The target is a bacterial protein containing a glyoxalase/bleomycin resistance protein/dioxygenase domain.

Target sequence: MIKNISDVIIWSGDYKKLAKWYQETFDLEKIGEVNHPKDMCIGFRVGNMELWIGFHDKVKGKNKDKYRIMHNFVVDSVSKTYDMLVKKGVKFIAKPFKAPTFEKYFATFEDLDGNIMQLIGGK

Starting minibinder sequence: SSGEEEELFRELEAMLAEALADVVGEADAEEVLSELRQSELFRRLMGSFAMYLFNFGSGQELTPEEVLAMWDEFVVDNADVVTDEDLERAR

Predicted starting complex, target first:
Amino acid sequence: MIKNISDVIIWSGDYKKLAKWYQETFDLEKIGEVNHPKDMCIGFRVGNMELWIGFHDKVKGKNKDKYRIMHNFVVDSVSKTYDMLVKKGVKFIAKPFKAPTFEKYFATFEDLDGNIMQLIGGK
Amino acid sequence: SSGEEEELFRELEAMLAEALADVVGEADAEEVLSELRQSELFRRLMGSFAMYLFNFGSGQELTPEEVLAMWDEFVVDNADVVTDEDLERAR
């Protein structure tokens, strides 16, 4: 029986550049780095979860199917977080907006590789 | 930065056109998009509305009238969510 999701891994052809982008953009705590020829990745703490960004030789360039998987990052205020990330140069494809029937807000951005990610939280 | 902003707006409008086509069909999508462009809030909200349709409108078959009504309600609900700094930068 599944007990939990251990972590999220994002594959990248330039994993160090993408990892640096996540670390600097979100002020993430780096928790590990693996530099083995068969396992090259950098890990960060995201709340109770881990985010690992790793090299894969079959992954090149920007995400060409960016609507397939979207990770939601919980924040206290979507609008305030949006403001901070825009000042850091983050590309937002959706500015903060409200869910149709409940009091949750969203904002959608692209990471350096064109992966679509989303903020979710309060106003 | 102004050239980058205009490129982003063109990308967002294309994204919205695709989202509209998914819910009303390609022929009706351009009619709806033309109506949305007349809103003074269009440039501020087009990306958010596209993602709203993607998240909450996908899999539905809607009339242009229904989507325009959704837009009107969306504008009321979301006009004041985005910060003034972002709205000024989008001008």

All structures and binding outcomes here are predicted by computation, and none is measured in an experiment.

## Variant 1

Problem: What does D86E, which lengthens an acidic side chain in binder helix 5, do to the starting design?

Solution: Predicted binding is about the same. D86 only grazes target K95, and E86 makes no lasting contact, so there seems little to lose. The starting design remains the current lead.

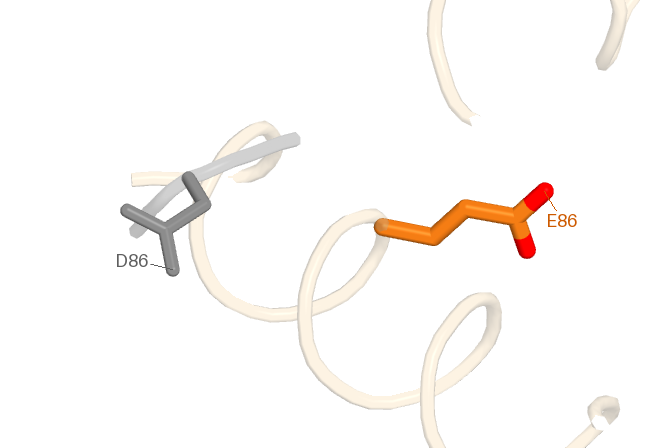
D86E, with the old binder overlaid on the new pose, the old side chain gray and the new one orange; target residues, blue in close-ups, are too distant to appear. Each close-up shows one of several predicted models, with close polar atoms joined by dashes; only those that persist from model to model count as bonds in the text.

## Variant 2

Problem: How does V81F, in binder helix 4, affect predicted binding?

Solution: The variant is a better predicted binder. V81 rests against target P96 and Y105, while F81 keeps both and also reaches F97 and K123. The larger side chain probably covers this mostly nonpolar patch more fully. Elsewhere, binder N55 gains a hydrogen bond to target Q118, and binder L8 leaves target K91. V81F is carried forward.

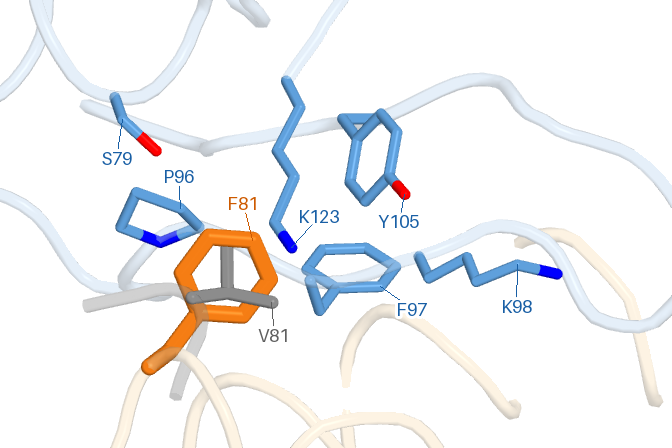
V81F with target P96, F97, Y105 and K123.

## Variant 3

Problem: D77Y replaces an acid in helix 4 with an aromatic ring. What follows?

Solution: Predicted affinity is much lower than the current lead's. D77 skims target K98 and P100, and Y77 skims only P100. Binder N55 loses its hydrogen bond to target Q118, while binder L8 returns to target K91. These small shifts do not readily explain so large a drop.

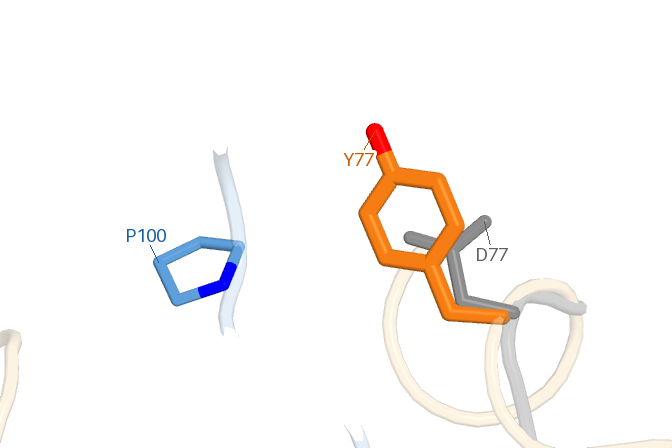
D77Y beside target P100.

## Variant 4

Problem: How does the current lead respond to M51V/Y52E, both in helix 3?

Solution: Predicted binding is far weaker. M51 sits against target M70, A94, F97 and T108, and binder Y52 covers target F97 and P100. The variant cannot be placed reliably, so its contacts are unknown. Shortening one side chain and charging the other plausibly disrupts this nonpolar packing, but neither edit can be blamed alone.

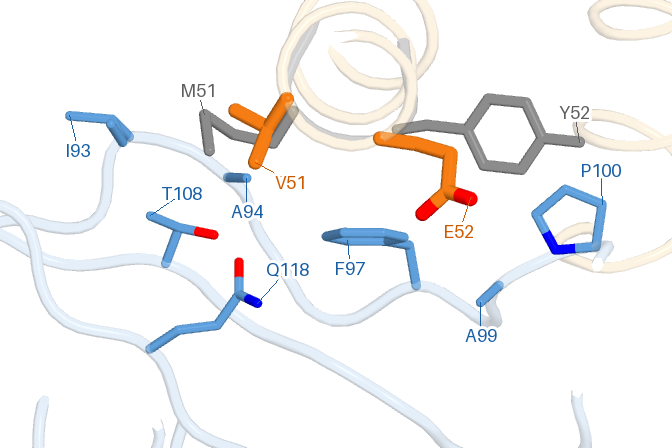
M51V/Y52E with target A94, F97, P100 and T108.

## Variant 5

Problem: What happens when D77Q puts a neutral amide in helix 4?

Solution: Predicted affinity is essentially unchanged. Q77 forms a hydrogen bond to the backbone of target P100, a residue that D77 only brushes. The bond may simply replace one with water, giving little net benefit. The current lead keeps D77.

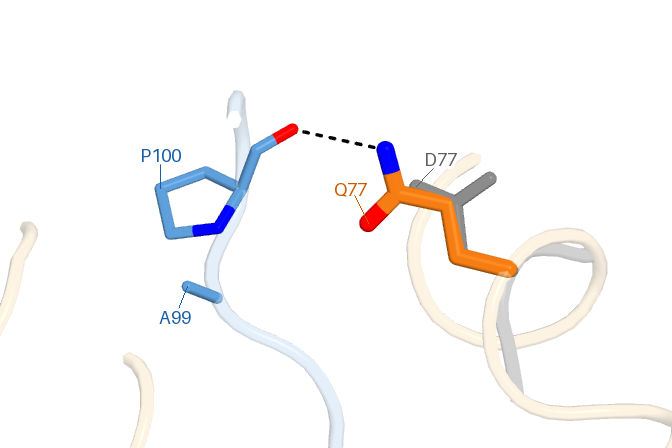
D77Q near target A99 and P100.

## Variant 6

Problem: What is the effect of M51H in helix 3?

Solution: This is a much poorer predicted binder. Methionine's fit against target M70, A94, F97 and T108 gives way to a complex too uncertain to interpret. A rigid, polar ring may fit badly where a flexible side chain can adapt. M51 stays.

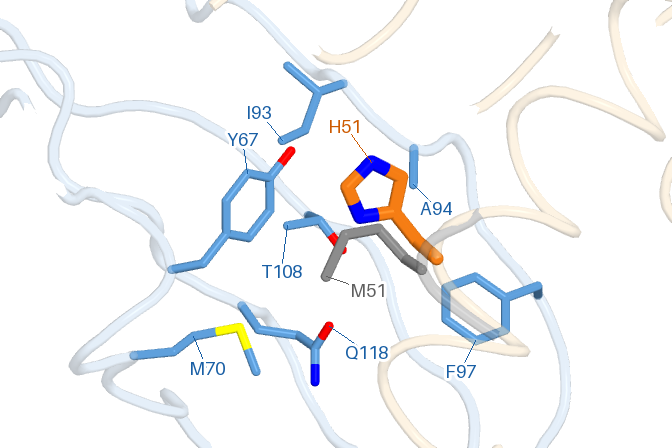
M51H among target M70, A94, F97 and T108.

## Variant 7

Problem: R44I removes a positive charge from helix 3. How does the variant compare with the current lead?

Solution: Predicted binding is stronger. R44 lies against target K95, bringing two positive charges together. I44 preserves the packing, presumably without the repulsion, and binder D86 gains a salt bridge to the same lysine. R44I joins V81F in the current lead.

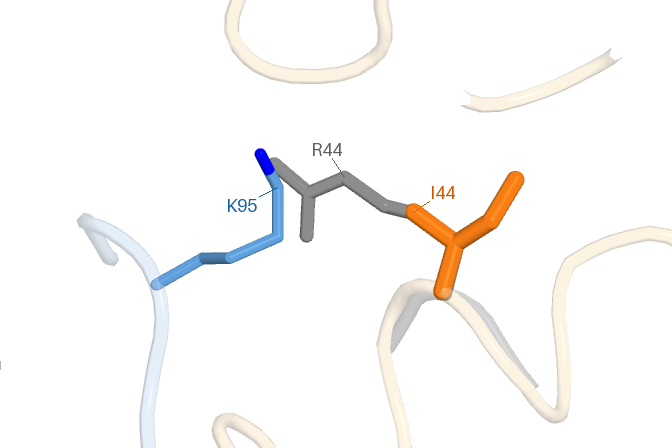
R44I beside target K95.

## Variant 8

Problem: Does N55V, in helix 3, alter predicted affinity?

Solution: It stays about level. N55 forms a hydrogen bond with target Q118, whereas V55 hardly reaches that residue. The bond therefore appears dispensable, and its loss alone is unlikely to explain the D77Y result. The edit is not kept.

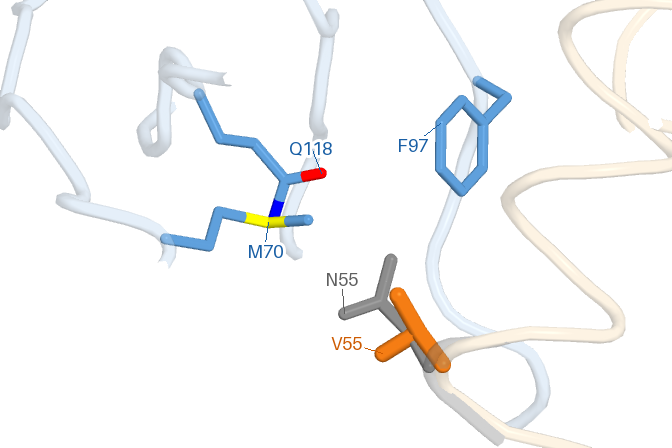
N55V with target M70, F97 and Q118.

## Variant 9

Problem: With I44 in place, what does F81V do in helix 4?

Solution: It is predicted to weaken binding greatly. F81 touches target P96, F97, Y105 and K123, but V81 retains only Y105 and K123. Binder M15, I44 and M51 also lose contact with target Y67, K95 and M70, respectively. A larger residue here may help seat the whole binder, and the current lead keeps F81.

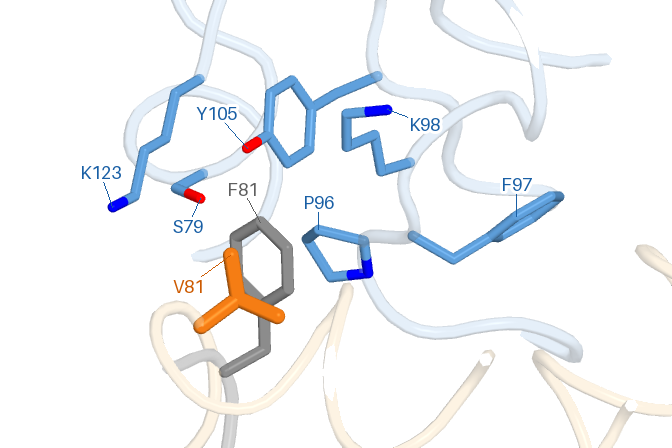
F81V with target P96, F97, Y105 and K123.

## Variant 10

Problem: How does the helix 4 pair N78Y/F81L fare?

Solution: Predicted affinity is far lower. Like N78, Y78 lies against target F97 and bonds to the K98 backbone, and it adds packing against K98. Binder L81 keeps the contacts of F81 except target F97, and the bond from binder N55 to target Q118 disappears. These modest changes leave the size of the loss unexplained, and neither edit is isolated. The pair is set aside.

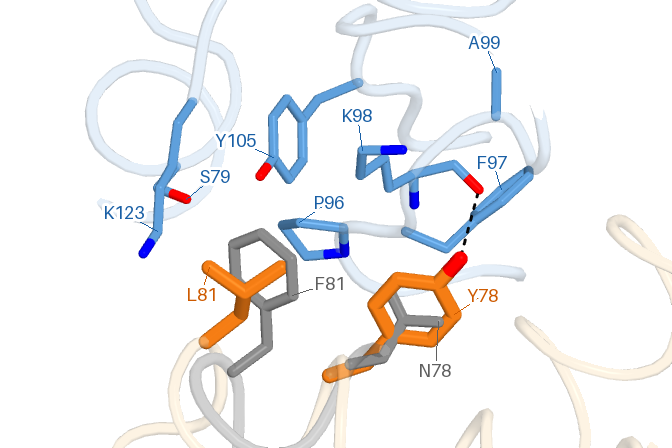
N78Y/F81L with target P96, F97, K98, Y105 and K123.

## Variant 11

Problem: D80E extends an acidic side chain in helix 4. What is the outcome?

Solution: Predicted binding is much as before. Either acid forms a salt bridge with target K123, suggesting that the flexible lysine accommodates both lengths. Binder F81 loses touch with target F97 at no evident cost. The current lead is unchanged.

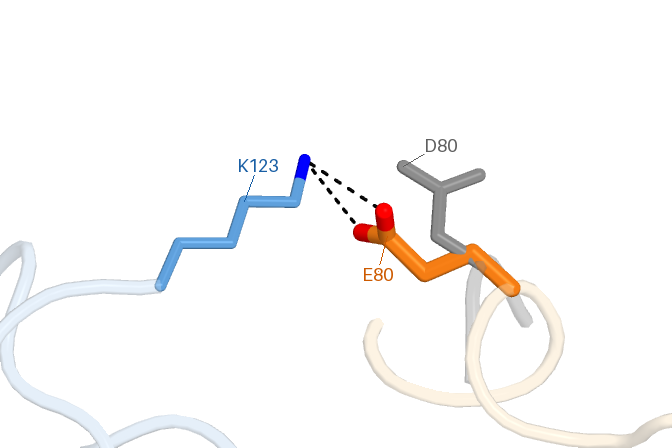
D80E beside target K123.

## Variant 12

Problem: What does F74E, also in helix 4, do to the current lead?

Solution: Predicted binding is much weaker. F74 rests on target F97, and with E74 no dependable bound arrangement emerges. The likely cause is trading an aromatic contact for a charge beside a nonpolar ring, although the binder's own fold could also suffer. F74 is retained.

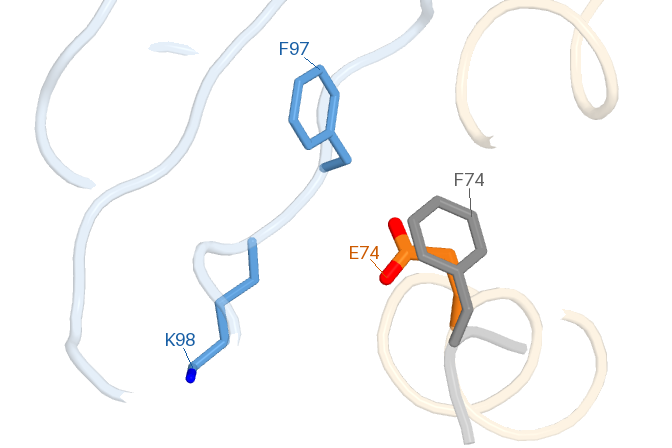
F74E near target F97 and K98.

## Variant 13

Problem: L12Q makes a position in helix 1 polar. How does predicted affinity respond?

Solution: Predicted affinity is higher. L12 leans on target I93, whereas Q12 forms a hydrogen bond to that residue's backbone. Even a nonpolar residue offers polar backbone groups, and satisfying one may account for the gain, despite binder M51 losing contact with target M70. L12Q enters the current lead.

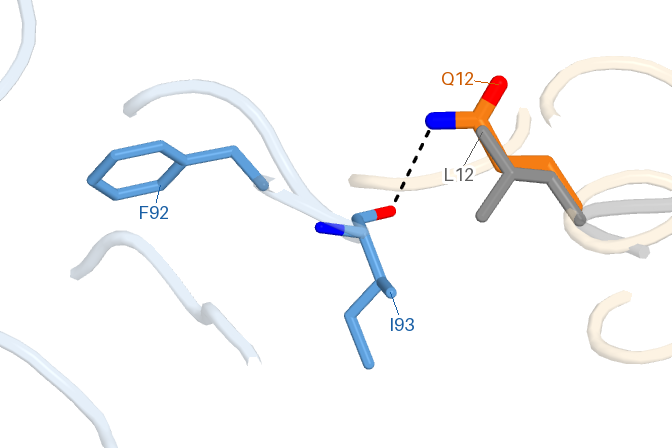
L12Q with target F92 and I93.

## Variant 14

Problem: Y52S/F81W shrinks a side chain in helix 3 and enlarges one in helix 4. What results?

Solution: The variant is a poorer predicted binder. S52 still meets target F97 but lacks the tyrosine's contact with P100. Binder W81 has the same partners as F81, while binder F56 and D77 gain packing against target F102 and K98, respectively. Reduced cover on P100 may be costly, though the tryptophan's bulk could also contribute. Neither edit is kept.

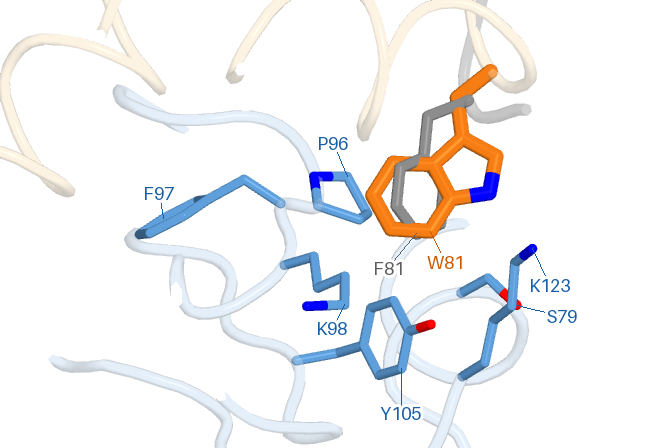
The F81W edit with target P96, F97, Y105 and K123.

## Variant 15

Problem: How does G57Y/F81L, spanning helices 3 and 4, compare with the current lead?

Solution: The pair is predicted to strengthen binding. G57 has no stable partner, while Y57 lies against target P100. Binder L81 holds target P96, Y105 and K123 but gives up F97. Binder F56 and D86 also gain packing against target F102 and K95, respectively. A ring against proline is a plausible source of the gain, but the edits' effects cannot be separated. Both are carried forward.

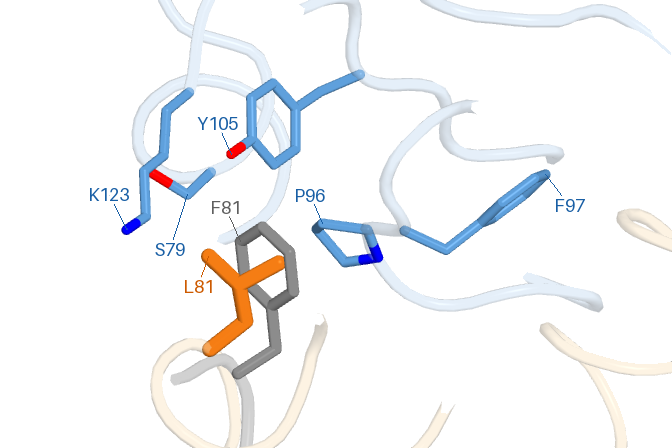
The F81L edit with target P96, F97, Y105 and K123.

## Variant 16

Problem: What happens when M51S places a small polar residue in helix 3?

Solution: Predicted affinity is roughly the same. S51 keeps methionine's contact with target F97 and replaces its packing against M70, A94 and T108 with hydrogen bonds to T108 and Q118. Those bonds may offset the lost packing, with serine fitting where the bulkier histidine apparently cannot. The current lead retains M51.

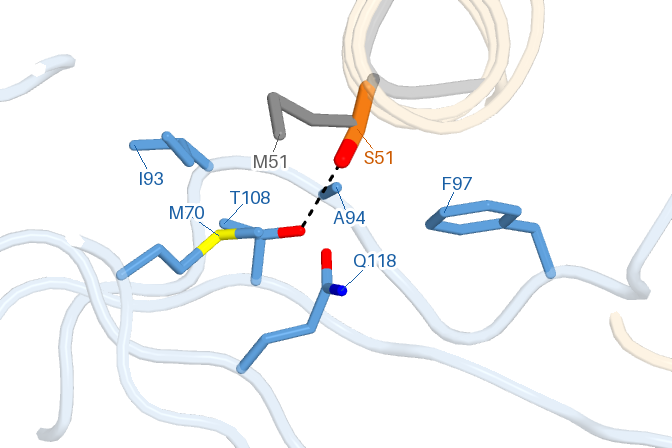
M51S among target M70, A94, F97, T108 and Q118.

## Variant 17

Problem: What is the effect of F54I/D80E, in helices 3 and 4?

Solution: Predicted binding hardly moves. F54 rests against target Y67, which I54 only grazes. Binder E80 keeps the salt bridge to target K123 and adds packing there. Since D80E alone is neutral in an earlier lead, the Y67 contact seems to contribute little. The pair is not adopted.

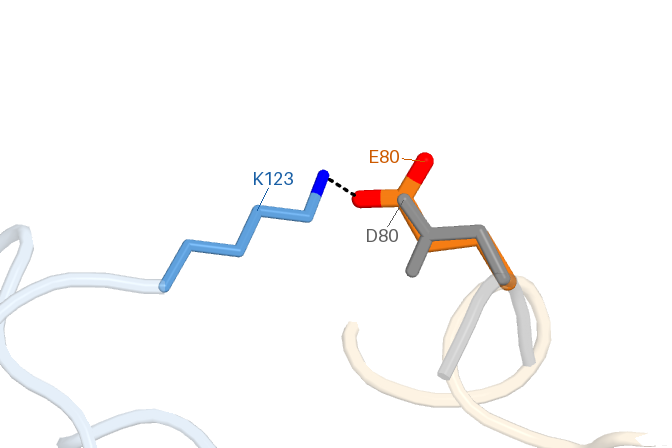
The D80E edit beside target K123.

## Variant 18

Problem: E18V swaps an acid in helix 1 for a nonpolar residue. What follows?

Solution: The variant is a comparable predicted binder. E18 makes only glancing contact with target Y67, and V18 has no consistent partner, suggesting a peripheral position. E18 stays.

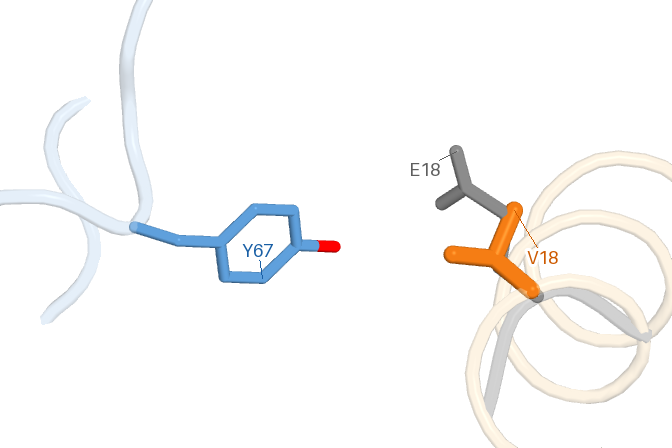
E18V near target Y67.

## Variant 19

Problem: How does the current lead respond to F56I in helix 3?

Solution: Predicted binding is weaker. F56 spans target A99, P100, F102 and F106, while I56 reaches only P100. Binder N55 loses its bond to target Q118, and binder Y57 and L81 lose contact with target P100 and P96, respectively. Isoleucine is also nonpolar, so the ring's size and shape probably matter. The edit is dropped.

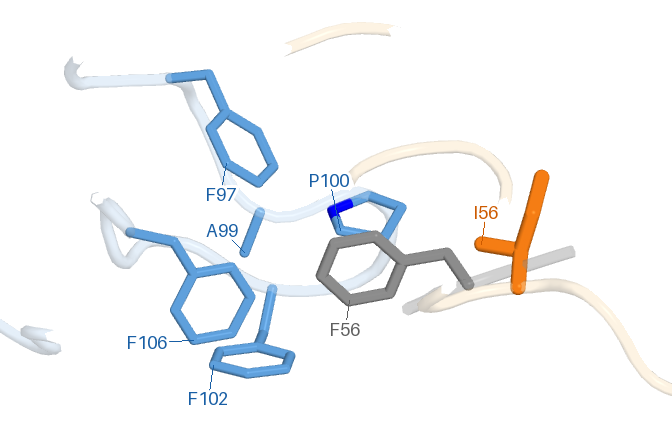
F56I with target A99, P100, F102 and F106.

## The final design

The best design overall comes from variant 15 and carries L12Q/R44I/G57Y/V81L relative to the start. Its predicted binding is far stronger than the starting design's, and its interface is modelled with confidence.

Final sequence: SSGEEEELFREQEAMLAEALADVVGEADAEEVLSELRQSELFRILMGSFAMYLFNFYSGQELTPEEVLAMWDEFVVDNADLVTDEDLERAR

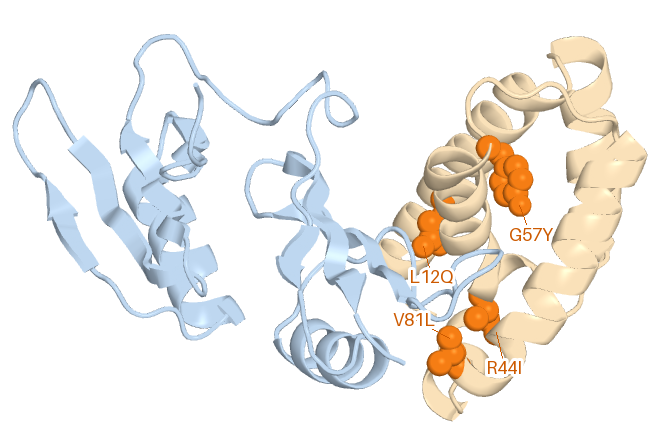
The final complex, with the target pale blue, the binder pale orange and the side chains that differ from the start as orange spheres.

## What this target wants

The predictions favor a binder that covers the target's stretch from I93 to P100, especially F97 and P100. Aromatic residues at binder positions 56 and 74 appear central, with Y52 and Y57 supported only by paired edits. Position 81 favors a nonpolar side chain larger than valine: phenylalanine, or leucine alongside Y57. Position 51 accepts either flexible methionine or small, hydrogen-bonding serine.

Around this core, the predictions favor glutamine at binder position 12 to meet the target I93 backbone, and uncharged isoleucine at 44 beside target K95. Binder S48 and N78 add backbone hydrogen bonds, and acids at 80 and 86 pair with target lysines. Binder positions 18, 54 and 55 tolerate the edits tried.

The predictions disfavor a positive charge beside target K95 and, on the binder, glutamate at 74, histidine at 51, tyrosine at 77 and loss of the ring at 56. M51V/Y52E, N78Y/F81L and Y52S/F81W are also disfavored, but can be judged only as pairs.